The binder, an antibody Fv, covered a surface of small ribosomal subunit protein bS16 made up of β-strands, a helix and neighbouring loops. Aromatic and aliphatic side chains lay there among acidic and basic ones.

Target sequence: MAVKIRLKRMGSKRKPFYRIVVADSRSPRDGRFIEAVGYYNPLTNPVDLKLNEEDILNWLQKGAQPSDTVRNLLGSKGIMQKYHEARFAKK

Starting binder: VH: QVQLQQSGPRLVRPSQTLSLTCAISGDSVSTLFITWNWIRQSPSRGLEWLGYTLYDGIWTNDYAVSVKSRITVNPDTSRNQFTLQLNSVTPEDTALYYCARMKRILGREYWGQGTLVTVSS VL: QSALTQPASVSGSPGQSITISCTGTSSDIGSYGYVSWYQQHPDKAPKVLLYYVNKRPSGVSSRFSGSKSGNTASLTISGLQAEDQADYHCSSGENAYNLVFGGGTKLTVL

Modelled complex:
């Protein structure tokens, strides 16, 4: 089963708020998801971004593929670097 | 080490409200994306999930259909605990009640010690 | 909110393998595979044995394995031992959060 880590829209059209979710790649974007692993409010200053790093690292190691937006958010918190370092150390 | 300590009355009369408390140590009830559950067990029905509270940027609840008209699960961040209220109880609500912290996709679960509640007149 | 269906009891002799079934619907077991198995000894809370169909938490013996096909999940215990005598429960749900349990299976080790 191919899984992705992507944004799921919450909130109103004028005030977007997102969950960051793990979902089956075949699921509709705003449909069912496996687990919520973060939230993201881009309208606050500073941006309100919370990530469950441990959960996300486990999902990445299971092969979950972050969308481009999520990959950038994970990178901004150093999670992609930790993931790559963990994979390299296991060789 | 996460530990869950339950408290509450062990005898409740029919038509009253059953109230139980689960105190949390080693974690916060507001830890993101953790469900804080109530589950009960009886010889006739086995294990029965009742509901949870969850913080995922906002407080979110979900309840089993069989009890959702009567149940409330509330977090208490100041005391680091969560509670069960089950209204209008009958003898059918007699059971061993557990609270449980769950992150099911990772298999991490911590259960309270259980509270046997008897509903009788 | 149908409970998941498990056999009421199973038995086996030490060293044998046994399998316990858990049947639900396309909305739970047949969906995203949030299947867990619990072992419960007398007077104890349930303990997670397997999660996400076939994953073992740290410290759980590889003698315990899980699978699913369609709307039915299975727990297999190989190399049956006396301490495996317990009640076994399955659970599932429509997502990572809500739960429905099976009726439980009493395993007797002969």
């Amino acid at each position: 089963m191919a899984v992705k880590i992507r944004l799921k829209r919450m909130g109103s059209k004028r005030k977007p708020f997102y969950r960051i979710v793990v979902a089956d790649s075949r699921s509709p974007r705003d449909g069912r998801f496996i687990e919520a692993v973060g939230y993201y409010n881009p309208l606050t200053n500073p941006v309100d971004l919370k990530l469950n790093e441990e959960d996300i690292l486990n999902w990445l190691q299971k092969g979950a593929q972050p969308s481009d937006t999520v990959r950038n958010l994970l990178g901004s918190k150093g999670i992609m670097q930790k993931y790559h370092e963990a994979r390299f150390a296991k060789k | 080490q996460v530990q869950l300590q339950q408290s509450g009355p062990r005898l409740v009369r029919p038509s009253q409200t059953l109230s139980l408390t689960c105190a949390i140590s080693g974690d916060s009830v507001s830890t993101l994306f953790i469900t804080w559950n109530w589950i009960r067990q009886s010889p006739s029905r086995g294990l029965e999930w009742l509901g949870y509270t969850l913080y995922d940027g906002i407080w979110t609840n979900d309840y089993a259909v069989s009890v959702k008209s009567r149940i409330t699960v509330n977090p208490d961040t100041s005391r680091n605990q969560f509670t069960l209220q089950l209204n209008s109880v009958t003898p059918e609500d007699t059971a061993l009640y557990y609270c449980a912290r769950m992150k099911r996709i990772l298999g991490r679960e911590y259960w309270g010690q259980g509270t046997l509640v008897t509903v009788s007149s | 909110q149908s409970a998941l269906t498990q056999p009421a009891s199973v038995s086996g002799s030490p060293g044998q393998s046994i399998t316990i079934s858990c049947t639900g619907t396309s909305s739970d077991i047949g969906s995203y595979g949030y299947v867990s198995w619990y072992q419960q000894h007398p007077d104890k809370a349930p303990k997670v044995l397997l999660y996400y169909v076939n994953k073992r938490p740290s410290g759980v013996s590889s003698r315990f394995s899980g699978s699913k096909s369609g709307n039915t999940a299975s727990l297999t215990i190989s190399g049956l031992q006396a301490e495996d005598q317990a009640d076994y429960h399955c659970s599932s749900g429509e997502n990572a959060y809500n739960l429905v349990f099976g009726g439980g299976t009493k395993l007797t080790v002969l």

Residues were numbered sequentially along each chain, not by an antibody convention. All structures and changes in binding were computed, and none was measured at the bench. Each mutant was made from, and compared with, the best design so far, called the template. The starting binder was the first template, and it could not be placed on the target with confidence.

## Heavy-chain T60V

The heavy-chain T60V mutant was predicted to lose affinity. The replacement exchanged a hydroxyl in CDR-H2 for a methyl group, keeping the branched shape but giving up side-chain hydrogen bonding. Neither design had a reliable pose, so the loss could not be traced to a contact.

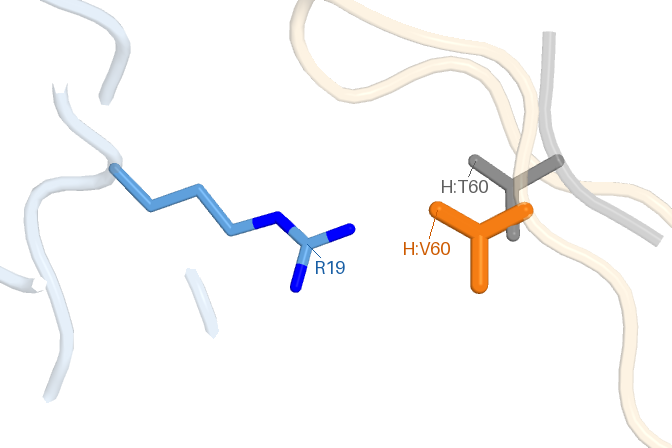
Heavy-chain T60V near target R19, with the old side chain gray, the new one orange and target residues blue, as in all close-ups. In every panel, a dashed line is a polar contact in that particular model; some don't hold up in repeat predictions, and the text doesn't count them.

## Light-chain Y32R

The model indicated that light-chain Y32R weakened the interface. An aromatic ring in CDR-L1 gave way to a flexible, positively charged side chain. The binder's placement remained uncertain, leaving the cause open, and the tyrosine was kept.

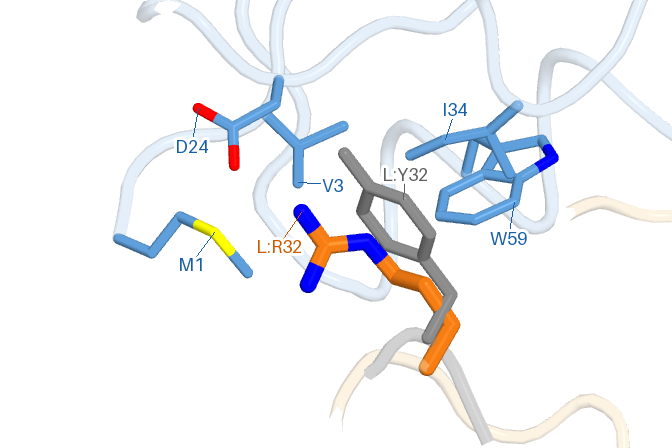
Light-chain Y32R with target M1, V3, D24, I34 and W59, the old binder superposed on the new pose.

## Light-chain A96W

With light-chain A96W in place, predicted binding fell. Tryptophan put a bulky indole where CDR-L3 had carried only a methyl group, but no dependable pose showed how it met the target. The template was unchanged.

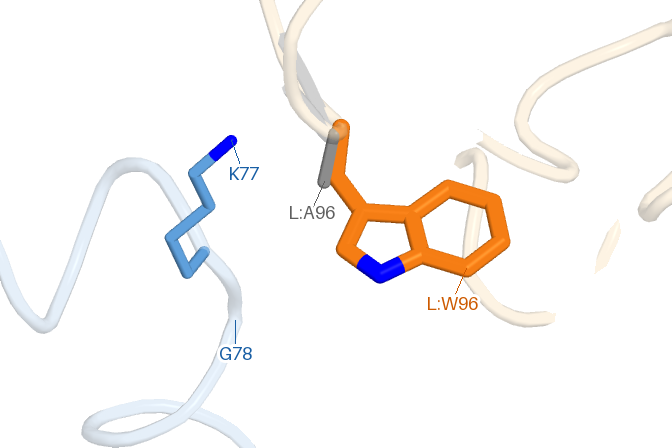
Light-chain A96W with target K77 and G78, the old binder superposed on the new pose.

## Light-chain A96D

The effect of light-chain A96D was that computed binding went down. Again the geometry was unresolved. Since both a large aromatic and a small acid fared worse than alanine, this position may have preferred a compact, uncharged residue.

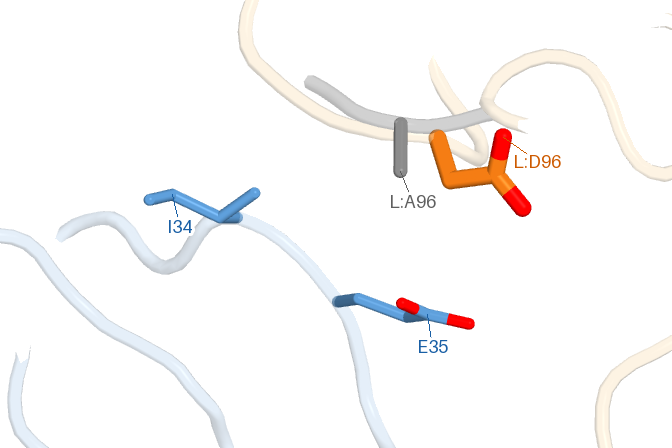
Light-chain A96D beside target I34 and E35.

## Light-chain Y52I

The light-chain Y52I mutant lost predicted affinity. Isoleucine removed both the flat ring and the hydroxyl from this CDR-L2 position. Without a settled pose, neither feature could be singled out, and tyrosine stayed.

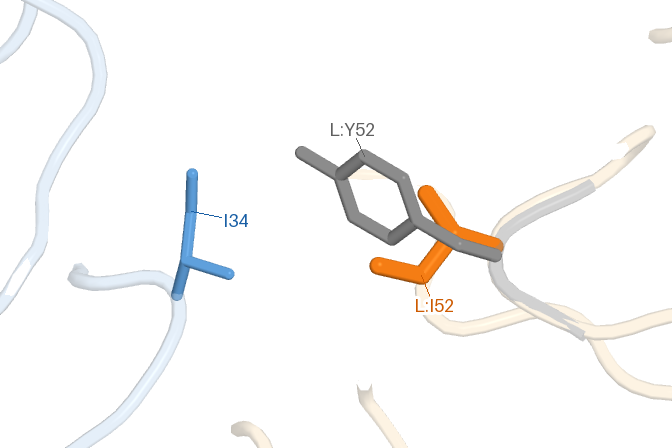
Light-chain Y52I with target I34, the old binder superposed on the new pose.

## Light-chain Y32F

In the model, light-chain Y32F left the interface about as strong as before. Set beside the arginine mutant, this suggested that the ring mattered more than its hydroxyl, although the pose was still too uncertain to say why. The starting binder remained the template.

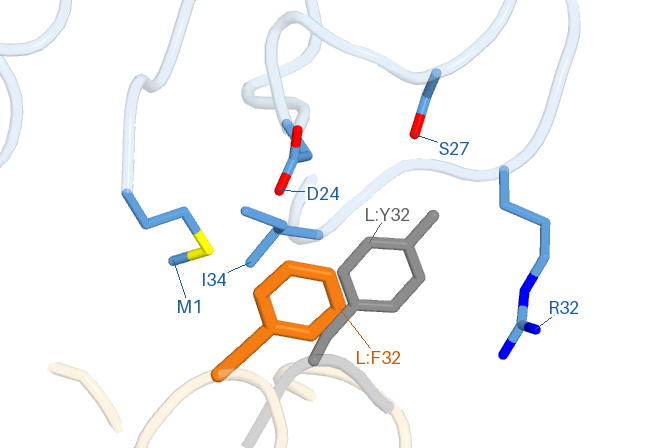
Light-chain Y32F among target M1, D24, S27, R32 and I34.

## Light-chain Y34F

With light-chain Y34F in place, predicted binding rose sharply. The binder now took a defined position, with this CDR-L1 phenylalanine lying against target I34 and the helix residue W59. Only a hydroxyl had been removed. Burying such a group without a hydrogen-bond partner is costly, so the bare ring probably suited these nonpolar neighbours better. This mutant became the template.

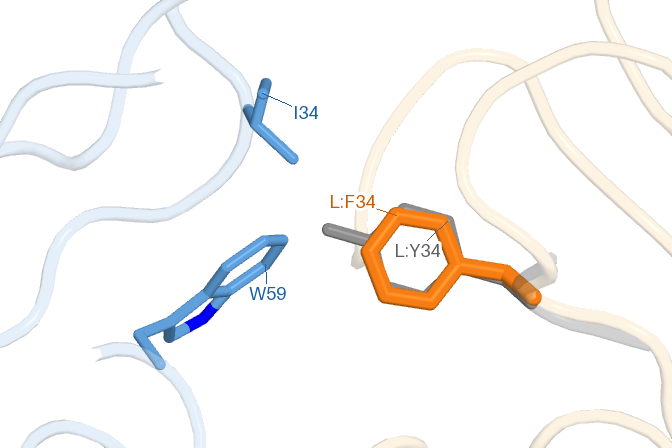
Light-chain Y34F with target I34 and W59, the old binder superposed on the new pose.

## Heavy-chain I58F with light-chain N95Y

When heavy-chain I58F and light-chain N95Y were combined, computed binding went down. In CDR-H2, isoleucine had only grazed target M10, F17 and R19, whereas phenylalanine rested against F17. In CDR-L3, asparagine had lain against target I34, and tyrosine met target R32 instead. Leaving I34 may have cost more than the new packing returned, but the replacements were not tested separately. Neither was kept.

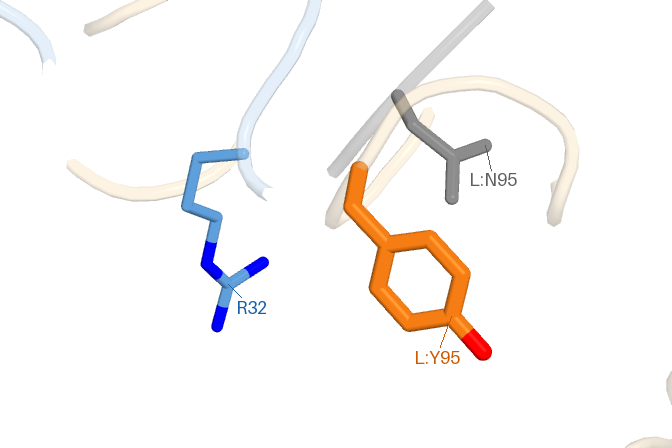
Light-chain N95Y with target R32, the old binder superposed on the new pose.

## Heavy-chain I105S

The heavy-chain I105S mutant gained predicted affinity. The CDR-H3 isoleucine had pressed against target D55 and W59. Serine instead hydrogen-bonded to target E35 and, through its backbone, to target N58. Nearby, heavy-chain K103 gave up a hydrogen bond to target N52, formed a salt bridge with E35 and settled against D55, while heavy-chain F33 exchanged target L51 for A36.

A small polar residue apparently suited these acidic surroundings better than a branched hydrocarbon. The replacement joined light-chain Y34F in the template.

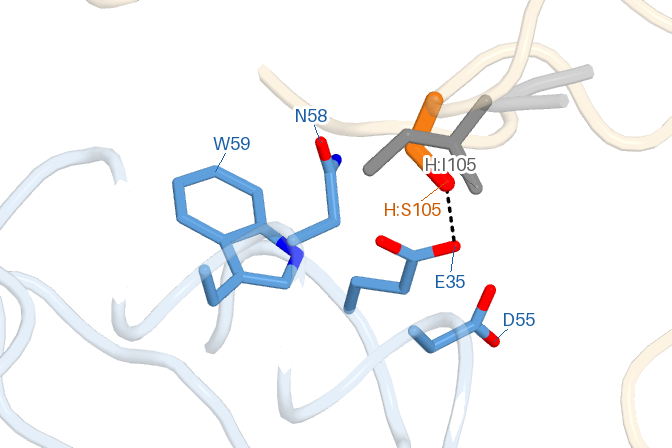
Heavy-chain I105S among target E35, D55, N58 and W59.

## Heavy-chain T60V on the new template

The model indicated that heavy-chain T60V now left the strength of the interface essentially intact. Threonine had hydrogen-bonded to target R19, a strand residue that valine merely brushed. That bond seemed to contribute little here, although the same replacement had been unfavorable in the starting binder. Threonine was retained.

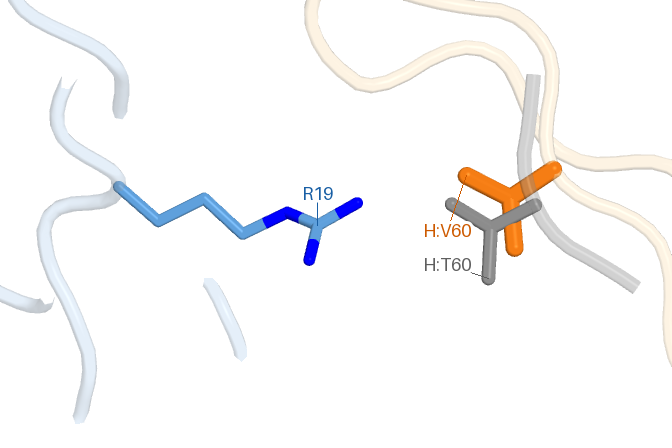
Heavy-chain T60V beside target R19.

## Light-chain F34H

With light-chain F34H in place, predicted binding fell steeply. Histidine kept only a glancing contact with target I34 and none with W59. Elsewhere, heavy-chain F33, K103 and L106 lost their packing against target A36, D55 and N58, respectively. Histidine and tyrosine both carry polar atoms, and both ranked far below phenylalanine, which pointed to a need for a wholly nonpolar ring. The template kept phenylalanine.

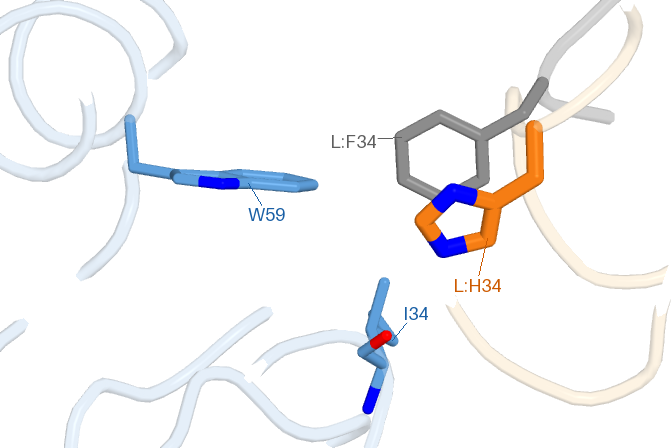
Light-chain F34H beside target I34 and W59.

## Heavy-chain K103L

After heavy-chain K103L, computed binding stayed about where it was. The CDR-H3 lysine had formed salt bridges with target E35 and D55, while leucine only skimmed these residues and N52. Heavy-chain L106 gained packing against target D55, which may have compensated. Salt bridges can also yield little net benefit, because the charges must shed water to pair. The replacement was not carried forward.

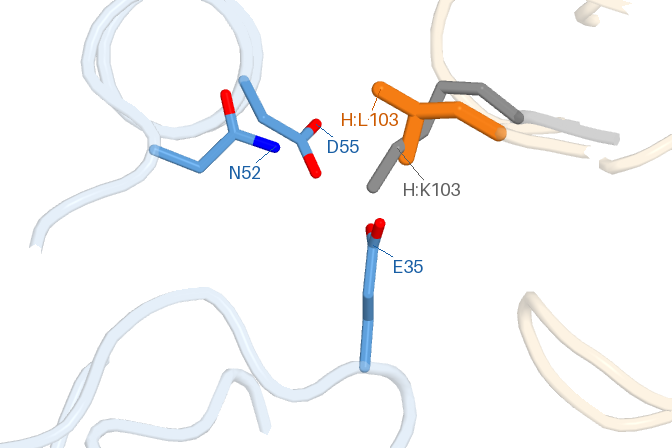
Heavy-chain K103L with target E35, N52 and D55.

## Light-chain Y97H

The light-chain Y97H mutant suffered a large loss of predicted affinity. Like the CDR-L3 tyrosine before it, histidine lay against target E35 and hydrogen-bonded to the backbone of target A36, so the local contacts did not explain the result. Farther away, heavy-chain K103 and L106 lost packing on the target helix, while heavy-chain I58 and S105 gained contacts with target F17 and D55, respectively. Tyrosine stayed.

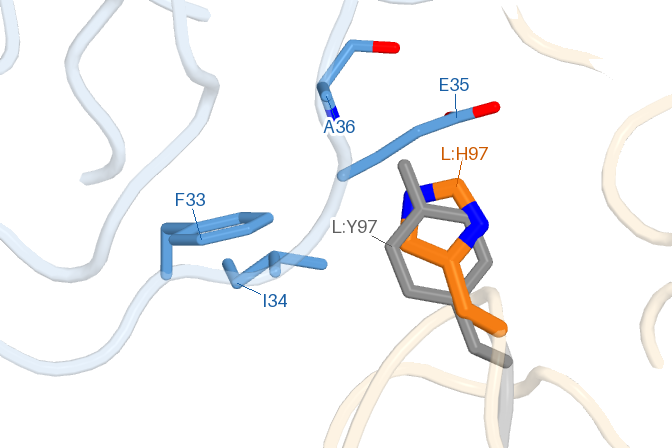
Light-chain Y97H along target F33, I34, E35 and A36.

## Heavy-chain L106V

According to the model, heavy-chain L106V weakened the interface. Leucine had reached from CDR-H3 to rest on target E54 and N58, about one helical turn apart. The shorter valine made only faint contact with them and with D55. Its reach was probably insufficient, and a new hydrogen bond from light-chain Y52 to target K62 did not make up the difference. Leucine was kept.

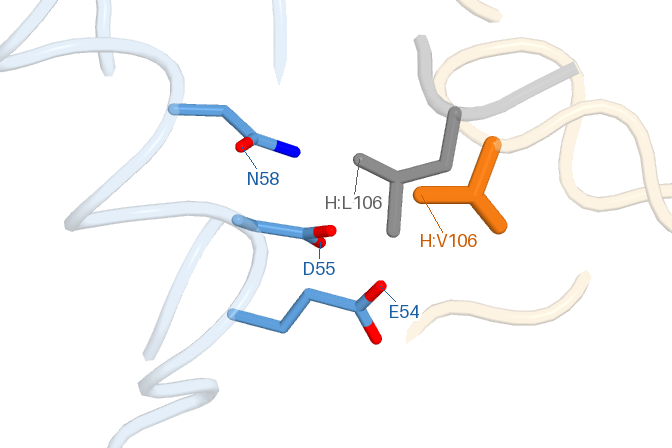
Heavy-chain L106V with target E54, D55 and N58.

## Heavy-chain V29S

With heavy-chain V29S in place, predicted binding stayed level. Neither valine nor serine at this CDR-H1 position made lasting contact with the target, which was consistent with the neutral outcome. The template did not change.

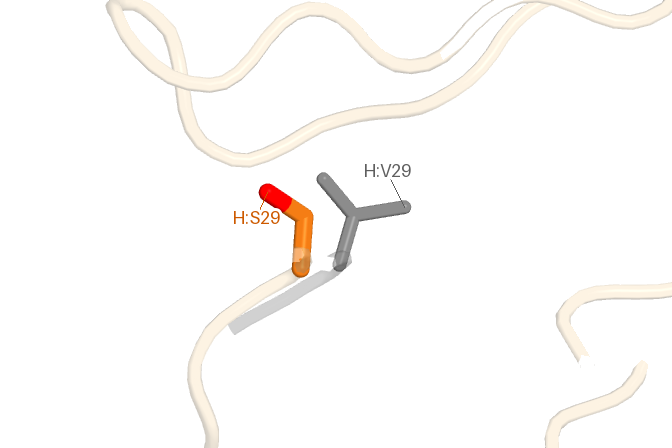
Heavy-chain V29S, with no target residue near enough to be drawn.

## Light-chain Y97D

The result of light-chain Y97D was that computed binding went down. Aspartate lost both the packing against target E35 and the hydrogen bond to the A36 backbone, and its charge may have been repelled by E35. Yet histidine had kept those contacts and fared worse still, so contacts alone did not account for the order. Tyrosine, the largest of the three, remained in place.

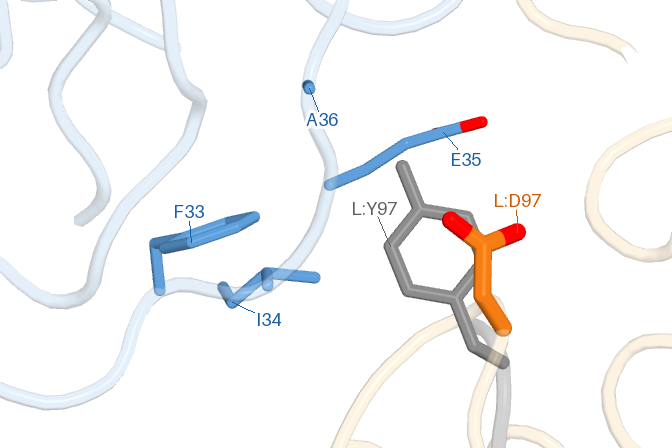
Light-chain Y97D with target F33, I34, E35 and A36.

## Heavy-chain L32Y with R108K

The mutant carrying heavy-chain L32Y and R108K lost predicted affinity. Tyrosine in CDR-H1 lay against target Y39 and K50, as leucine had, and lysine in CDR-H3 preserved the arginine's salt bridge with target E54. Among the shifts elsewhere, heavy-chain L106 traded target N58 for D55. These contacts offered no clear cause, and the loss could not be assigned to either replacement. Both were dropped.

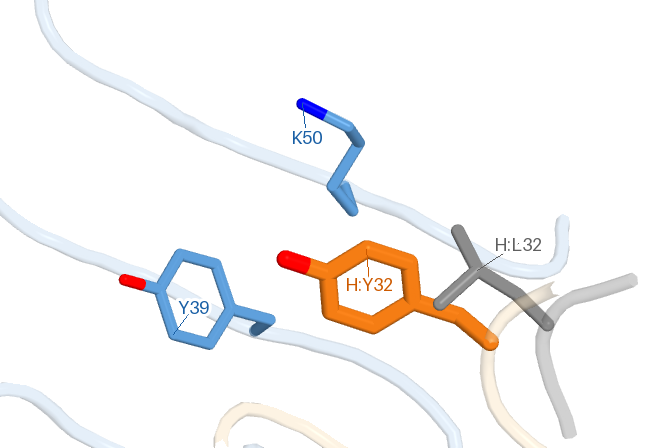
Heavy-chain L32Y beside target Y39 and K50.

## Heavy-chain L32S with light-chain G33N

The model indicated that heavy-chain L32S and light-chain G33N together strengthened the interface. Serine only brushed target Y39, K50 and N52, but the adjacent heavy-chain F33 took up the packing against Y39 and K50 that leucine had provided. At light-chain position 33, in CDR-L1, neither glycine nor asparagine held a steady target contact, though neighbouring light-chain Y32 lost its packing against target D24 and I34.

Serine may have made room for the phenylalanine ring, or asparagine may have altered its own loop; the gain could be credited only to the pair. Both were carried forward.

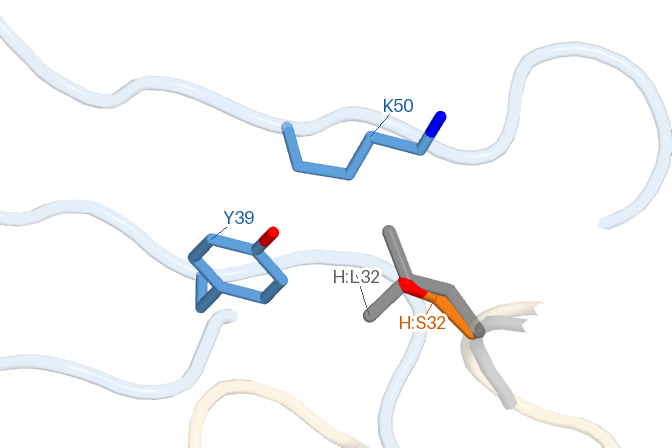
Heavy-chain L32S beside target Y39 and K50.

## What the predictions favored

The best design of the series combined heavy-chain L32S and I105S with light-chain G33N and Y34F. It ranked far above the starting binder, and its interface was predicted with confidence.

Final binder: VH: QVQLQQSGPRLVRPSQTLSLTCAISGDSVSTSFITWNWIRQSPSRGLEWLGYTLYDGIWTNDYAVSVKSRITVNPDTSRNQFTLQLNSVTPEDTALYYCARMKRSLGREYWGQGTLVTVSS VL: QSALTQPASVSGSPGQSITISCTGTSSDIGSYNFVSWYQQHPDKAPKVLLYYVNKRPSGVSSRFSGSKSGNTASLTISGLQAEDQADYHCSSGENAYNLVFGGGTKLTVL

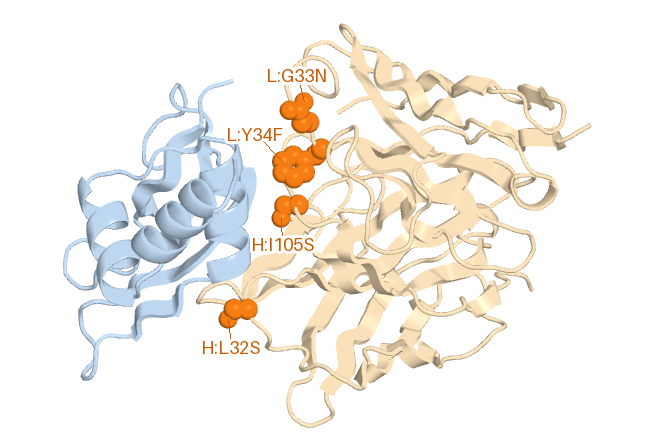
The whole final complex, with the target pale blue, the binder pale orange and the side chains that differ from the start as orange spheres.

The predictions most clearly favored a nonpolar ring at light-chain 34, against target I34 and W59, and tyrosine at light-chain 97, along target E35 and the A36 backbone. Beside that tyrosine they preferred alanine at light-chain 96, whose backbone hydrogen-bonded to that of target I34. Aromatic residues were also preferred at light-chain 32, which finally met target M1, and light-chain 52, which met target W59 and K62, although both were varied only before the pose was defined.

In the heavy chain, the predictions favored a small hydrogen-bonding residue at 105, facing target E35, and leucine's reach at 106, across target E54 and N58. Heavy-chain F33 spread over target A36 to Y39, K50 and N52, next to a serine at 32 that was tested only with light-chain N33. Heavy-chain Y55 also lay against target Y39, but neither ring was varied. Heavy-chain D56 paired with target R19, K103 with target E35 and D55, and R108 with target E54, though the lysine's salt bridges appeared dispensable.

The replacements to avoid, by these predictions, were polar rings at light-chain 34, histidine or aspartate at light-chain 97, bulk or negative charge at light-chain 96, loss of the ring at light-chain 32 or 52, a branched hydrocarbon at heavy-chain 105, and a shortened side chain at heavy-chain 106.